A tyrosine on a loop of the target, a WYL domain-containing protein from Gammaproteobacteria, offered an aromatic ring to pack against and a hydroxyl for hydrogen bonding. The binder was a 121-residue nanobody, numbered here sequentially rather than by an antibody scheme.

Target sequence: MSGILHALKHKQRIDVGYASVSNPEFESRIISPHNLVFDGARWHVRAYCEKNRDFRDFVLTRFNGECEIEGPAKYDQQNDTLWQTQLVVSIEPDPRLTANKAKIIALDHQMHQQPNGHYKRNLKVRATLLLYLLKQLRVDSYQANPEAQQIILSPDCLASLQPYMP

Starting nanobody: QVQLVESGGGSVQAGGSLRLSCAASGVLSRVKQLGWFRQAPGKQREFVAAIEIDDGSTYYADSVKGRFTITRDNAKNTMYLQMDSLKPEDTAVYYCNARVALLRNVVYDYWGQGTQVTVSS

The predicted pose of the binder on its target:
Amino acid sequence: MSGILHALKHKQRIDVGYASVSNPEFESRIISPHNLVFDGARWHVRAYCEKNRDFRDFVLTRFNGECEIEGPAKYDQQNDTLWQTQLVVSIEPDPRLTANKAKIIALDHQMHQQPNGHYKRNLKVRATLLLYLLKQLRVDSYQANPEAQQIILSPDCLASLQPYMP
Amino acid sequence: QVQLVESGGGSVQAGGSLRLSCAASGVLSRVKQLGWFRQAPGKQREFVAAIEIDDGSTYYADSVKGRFTITRDNAKNTMYLQMDSLKPEDTAVYYCNARVALLRNVVYDYWGQGTQVTVSS
Repeated sequence: MSGILHALKHKQRIDVGYASVSNPEFESRIISPHNLVFDGARWHVRAYCEKNRDFRDFVLTRFNGECEIEGPAKYDQQNDTLWQTQLVVSIEPDPRLTANKAKIIALDHQMHQQPNGHYKRNLKVRATLLLYLLKQLRVDSYQANPEAQQIILSPDCLASLQPYMP
Repeated sequence: QVQLVESGGGSVQAGGSLRLSCAASGVLSRVKQLGWFRQAPGKQREFVAAIEIDDGSTYYADSVKGRFTITRDNAKNTMYLQMDSLKPEDTAVYYCNARVALLRNVVYDYWGQGTQVTVSS
């Protein structure tokens, strides 16, 4: 933990031990951290990973505590194209709700009333954080009851978001 | 990628009946709910009825309970709305709706183009 935070602050390339659910044995990874990210439940470090030859999120609790400084980082957030890409997520009340219930849901989610009387909110998010936002909004799961679903993703933003939801 | 085509709309006198059909095609494995909405002139689109794909549970707006019945023919991928005891207030364009969980289970809707129902006194 402290070695990763030190490398983030000082822009250092580090050799760390990391494991995941899909690969539960700790293995060495050389990474260059550039930011911390909270996904609503757990902290991640966003870093360039030399094994993947790309940026990815690492769950902070899955490091084994080994950390060796390997010199200055060669890659930072300016090189992270998905981090630099801004997207707009549009949400609206579940259309199955009655008008009075939709108004309450709109208040809960700080939606704006459009000229046609419908409610909508546009949210900016970095492309790499898109799936975390969709999960926090609960638009990544189906609920049969409209009062449980509350909100949906507006159809008019789906095409622009689709390339970032592999 | 769900396509929905409504049929069965038309004109009927008050007290009469109509049966709407919605034929669904495309990638149907992730459809969670099929339903009907309607939009009368000068009003917002409103929910009418829905049926859950998994367990067949049905839901109705209060204004149509006891008069409308939603059913589904799994073999034909077709949903029906039986509309009985029709009133002039039921005059609207009726839209078929499919709610799906695609793209990392993101919930969103597909809509048909609508079919006109006119109920005269």

All structures and changes in binding were computed, and none was checked by experiment.

The tyrosine, target Y142, was surrounded by binder K32 and Q33 in CDR1, E52 in CDR2, and R99 and V107 in CDR3. Each variant was built on the baseline, the best design up to that point, and compared with it.

## Variant 1: K32Y/R99I

Binding with K32Y/R99I was predicted to worsen sharply. Binder K32 had packed on target Y142, while R99 lay against Y142 and R96 and formed a salt bridge with D94. Isoleucine cannot supply that charge, but no reliable pose emerged to show what failed.

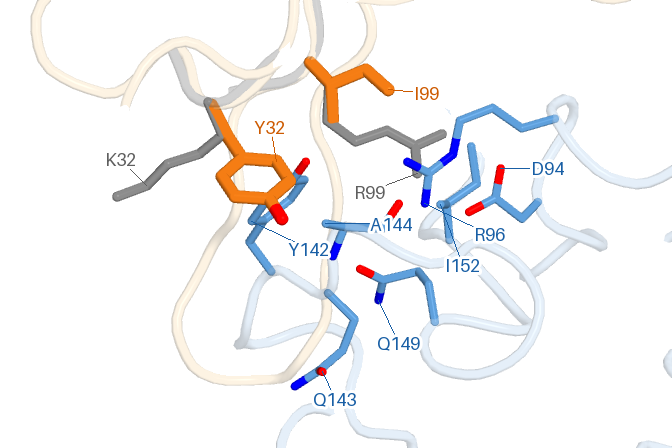
K32Y/R99I overlaid on the earlier pose near target D94, R96 and Y142, with old side chains gray, new ones orange and target residues blue. Each close-up shows one of several predicted models, with close polar atoms joined by dashes; the text goes by what most predictions agree on, which may be fewer bonds.

## Variant 2: K32E/R99S

Once K32E/R99S was introduced, the nanobody became a much weaker binder in the prediction, with no dependable placement. Serine lacks the reach and charge to pair with target D94, and glutamate reversed the charge beside Y142. Either could have been responsible.

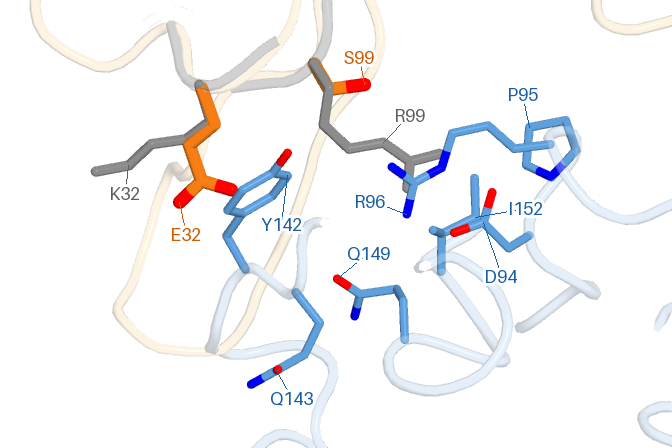
K32E/R99S overlaid on the earlier pose near target D94, R96 and Y142.

## Variant 3: R99V/R104S

Where R99V/R104S was made, computed affinity fell steeply. Besides the salt-bridging R99, this removed binder R104, which had packed on target L131 and hydrogen-bonded to the P166 backbone. The pose was uncertain, but short side chains probably could not span either gap.

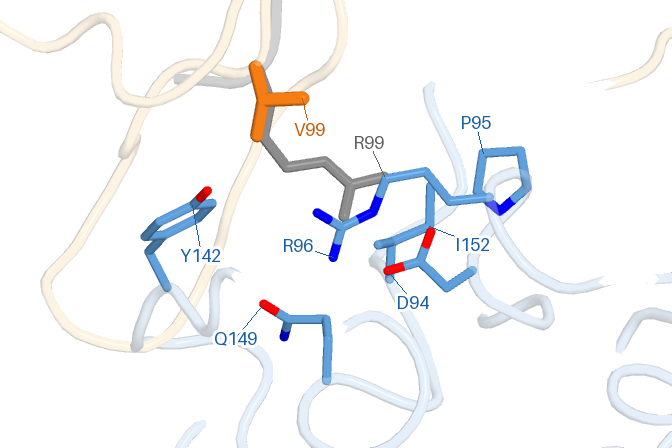
R99V overlaid on the earlier pose near target D94, R96 and Y142.

## Variant 4: K32A/R104Y/Y108R

K32A/R104Y/Y108R left the modelled hold on the target looser than the baseline's. The original residues had rested on target Y142, L131 and L158, respectively. A charged arginine may suit L158 less well than a ring, though without a trustworthy pose this remained conjecture.

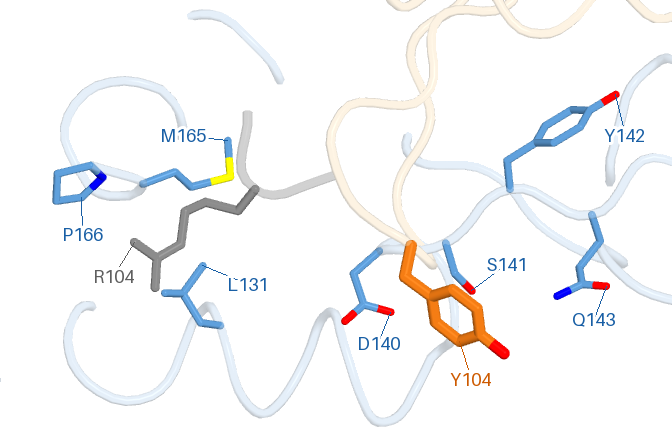
R104Y overlaid on the earlier pose near target L131, M165 and P166.

## Variant 5: V107L

The V107L variant was expected to bind far more strongly than the baseline. Valine had packed on target S141 and Y142, with a main-chain hydrogen bond to V139. Leucine kept only Y142 of these but reached Q149, and binder Y59 settled against target A144. The longer side chain, branching farther from the backbone, presumably fitted better. This became the baseline.

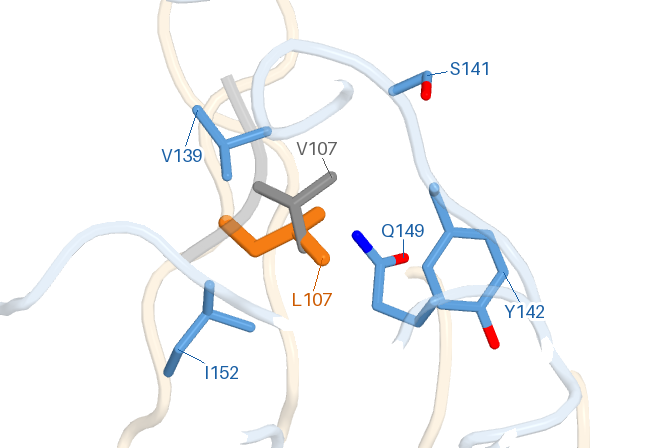
V107L beside target V139, S141, Y142 and Q149.

## Variant 6: N105G/V106I

Binding with N105G/V106I was predicted to improve. Binder N105 had packed on target D140, whereas glycine only grazed V139 through S141. Isoleucine kept the valine's contact with target L153 and took over D140. Removing one side chain may have made room for its enlarged neighbor, and both substitutions were carried forward.

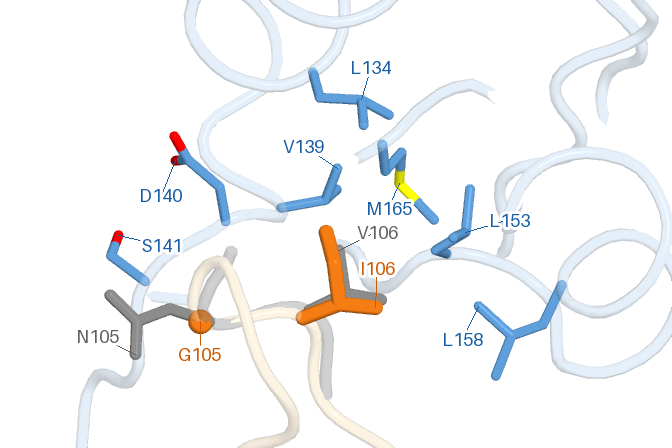
N105G/V106I near target D140, S141 and L153.

## Variant 7: L103F

Once L103F was introduced, the nanobody was predicted to bind neither more tightly nor more weakly. Leucine had made no lasting contact, while phenylalanine lay on target M165. Aromatic rings generally suit methionine, but this contact brought no evident gain, and the baseline stood.

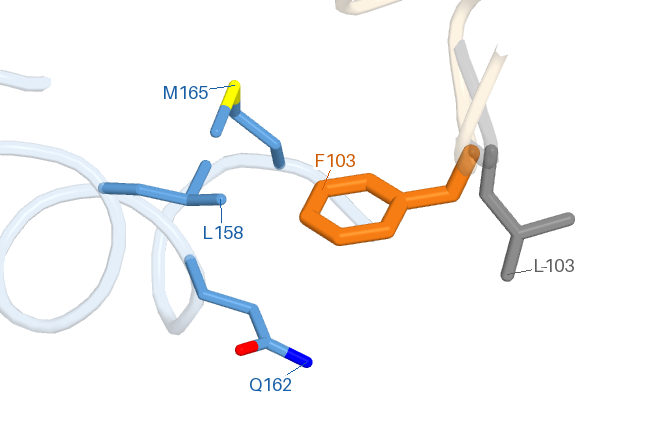
L103F near target L158, Q162 and M165.

## Variant 8: Y59F/G105Y

Where Y59F/G105Y was made, modelled affinity dropped heavily. Binder F59 packed on target A144, which tyrosine had only brushed, and Y105 met L131, L134, D140 and M165. However, the pose shifted: binder R104 lost L131 and its bond to P166, while I106 traded D140 for L158. The bulky ring at 105 seemingly gained its contacts by displacing its neighbors.

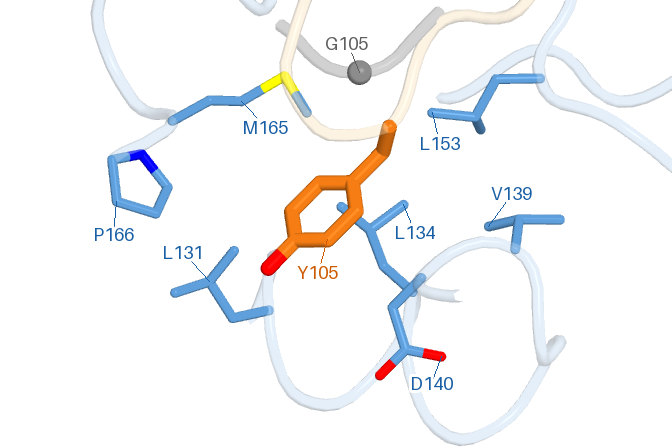
G105Y near target L131, L134, D140 and M165, with the old binder overlaid on the new pose.

## Variant 9: Q33W/E52Y/R99D

Q33W/E52Y/R99D left the predicted hold far looser, with no credible pose. Binder Q33 had hydrogen-bonded to target R96 and Y142, and E52 to Y142. Large rings may have crowded this polar cluster, while aspartate at 99 would be expected to repel target D94.

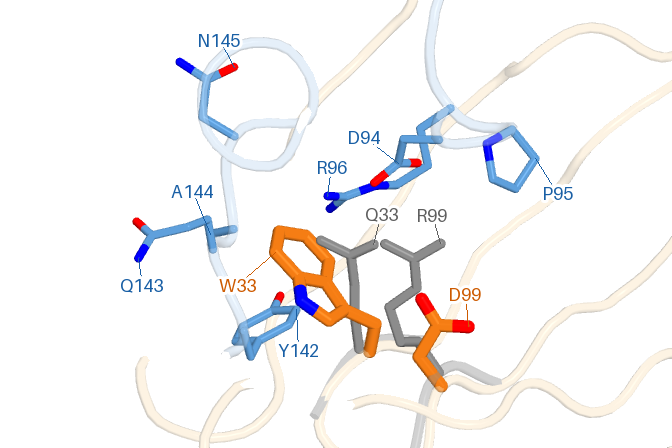
Q33W and R99D overlaid on the earlier pose near target D94, R96 and Y142.

## Variant 10: L107I/D109T

The L107I/D109T variant was expected to bind much more weakly than the baseline. Isoleucine retained target Y142 but lost Q149, and binder position 109 went from skimming P95 and I152 to skimming P155. Like valine, isoleucine branches next to the backbone, which may be awkward at 107, although D109T could also have contributed.

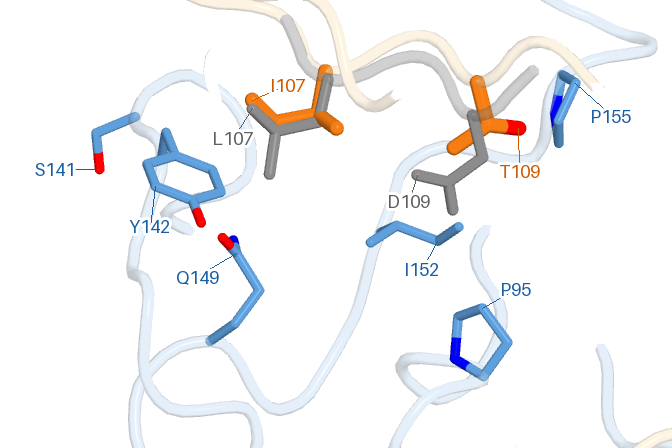
L107I/D109T near target P95, Y142, Q149 and P155.

## Variant 11: Y59K/G105D/D109E

Binding with Y59K/G105D/D109E was computed to worsen greatly, and the binder could not be placed with confidence. All the original residues had touched the target only lightly. One possible cause was the new aspartate at 105, near the like charge of target D140.

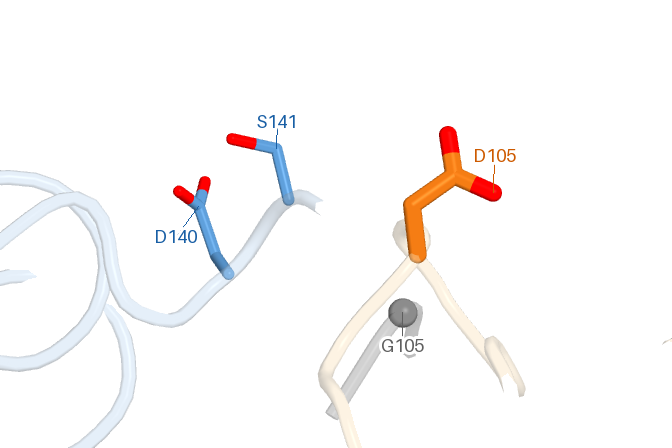
G105D beside target D140 and S141.

## Variant 12: D54S/L103F/L107P

Once D54S/L103F/L107P was introduced, the nanobody became a tighter binder in the model. Binder position 54, in CDR2, stayed clear of the target. F103 packed on target Q162 and M165, and P107 rested on S141 instead of Y142 and Q149. Binder Q33 gained a hydrogen bond to the A144 backbone and I106 reached M165, while E52 lost A144.

Proline may have stiffened CDR3 in a useful shape, but the credit could not be divided. All three substitutions entered the baseline.

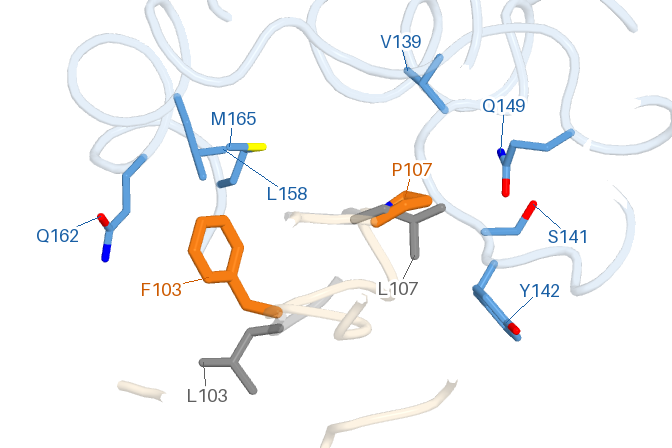
L103F and L107P near target S141, Y142, Q162 and M165.

## Variant 13: A101G/L102W/F103L

Where A101G/L102W/F103L was made, predicted affinity slipped. Tryptophan extended binder position 102 from target L158 to Q162 and M165, but L103 kept only M165, and G101 lost a faint touch on Y142. Hydrogen bonds from binder Q44 and G105 to the backbones of target G117 and S141 also vanished, as did Y108's packing on P155. Added bulk or flexibility may have unsettled the loop.

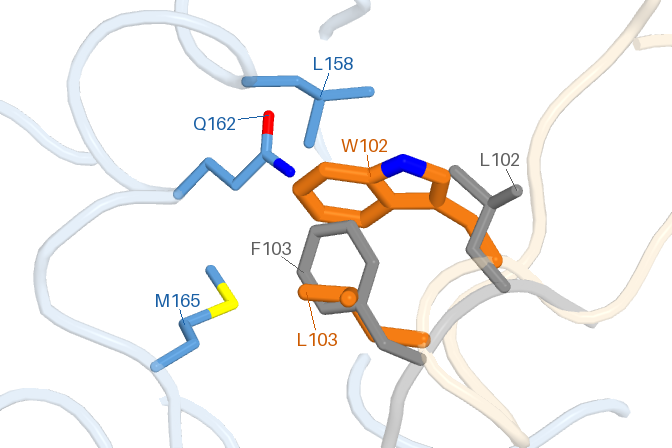
L102W and F103L near target L158, Q162 and M165.

## Variant 14: P107A

P107A left the computed hold looser than the baseline's. Alanine gave up the packing on target S141 and merely grazed V139 and I152, while binder G105 lost its main-chain bond to S141. This single substitution suggested that the proline ring both made contact and held the nearby backbone in place.

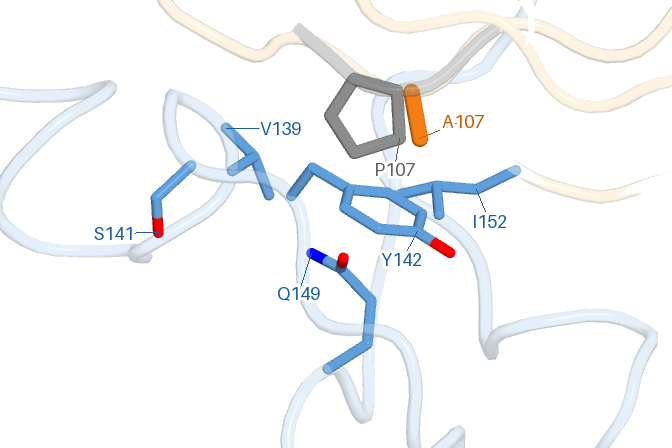
P107A near target V139, S141 and I152.

## Variant 15: Q33V/F103N/Y108F

The Q33V/F103N/Y108F variant was expected to bind far more weakly than the baseline. Valine packed on target Y142 but could not reproduce glutamine's hydrogen bonds to R96, Y142 and A144. Binder N103 lost target Q162 and M165, whereas F108 preserved the packing on P155 and L158. The first two substitutions were therefore the likelier causes.

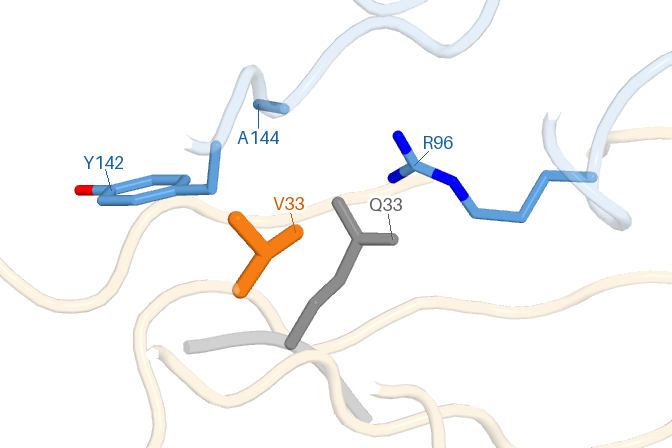
Q33V beside target R96, Y142 and A144.

## Variant 16: K32E/Q33E/R104K

Binding with K32E/Q33E/R104K was predicted to worsen severely, leaving no reliable pose. The glutamates added negative charge near target Y142, and E33 lacked glutamine's hydrogen-donating amide. Lysine kept the charge at 104 but may not have matched arginine's fit to target L131, M165 and P166.

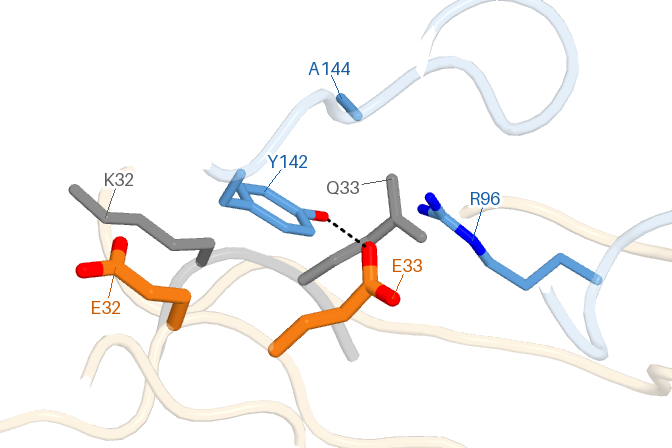
K32E and Q33E overlaid on the earlier pose near target R96, Y142 and A144.

## Variant 17: R30N/V100A

Once R30N/V100A was introduced, predicted binding was about the same. Neither binder position, 30 in CDR1 or 100 in CDR3, engaged the target steadily before or after, which probably explained the tolerance. The baseline was retained.

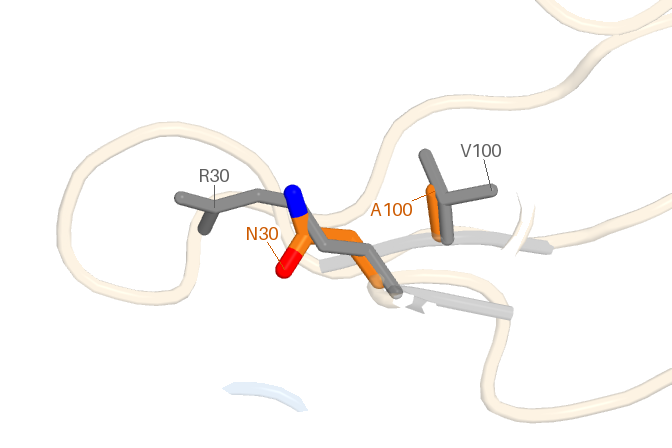
R30N/V100A, with no target residue close enough to be drawn.

## What the target favored

The best design was variant 12, which carried D54S/L103F/N105G/V106I/V107P relative to the start and was predicted to bind far better.

Final nanobody: QVQLVESGGGSVQAGGSLRLSCAASGVLSRVKQLGWFRQAPGKQREFVAAIEISDGSTYYADSVKGRFTITRDNAKNTMYLQMDSLKPEDTAVYYCNARVALFRGIPYDYWGQGTQVTVSS

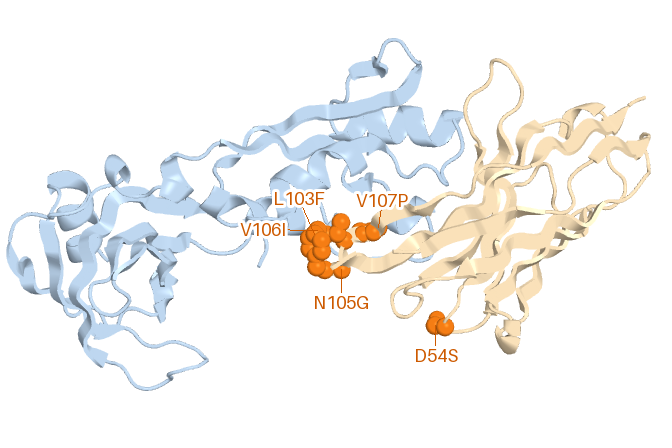
The final complex, with the target pale blue, the binder pale orange and side chains differing from the start as orange spheres.

Around target Y142, D94 and R96, the predictions favored keeping the binder's polar cluster: K32 for packing, Q33 and E52 for hydrogen bonds, and R99 for the salt bridge. Every variant altering these fared worse, though always with several substitutions at once. Framework F37 and F47, never varied, packed on target R96.

On the largely hydrophobic surface of target L131, L153, L158 and M165, the predictions favored L102, I106, rings at 103 and 108, and an R104 long enough to reach the P166 backbone. Beside target S141, they favored glycine at 105 and proline at 107, with leucine a good alternative there in an earlier baseline. They argued against alanine or β-branched residues at 107 and, less directly, against bulk or negative charge at 105 and extra contacts that displaced existing hydrogen bonds.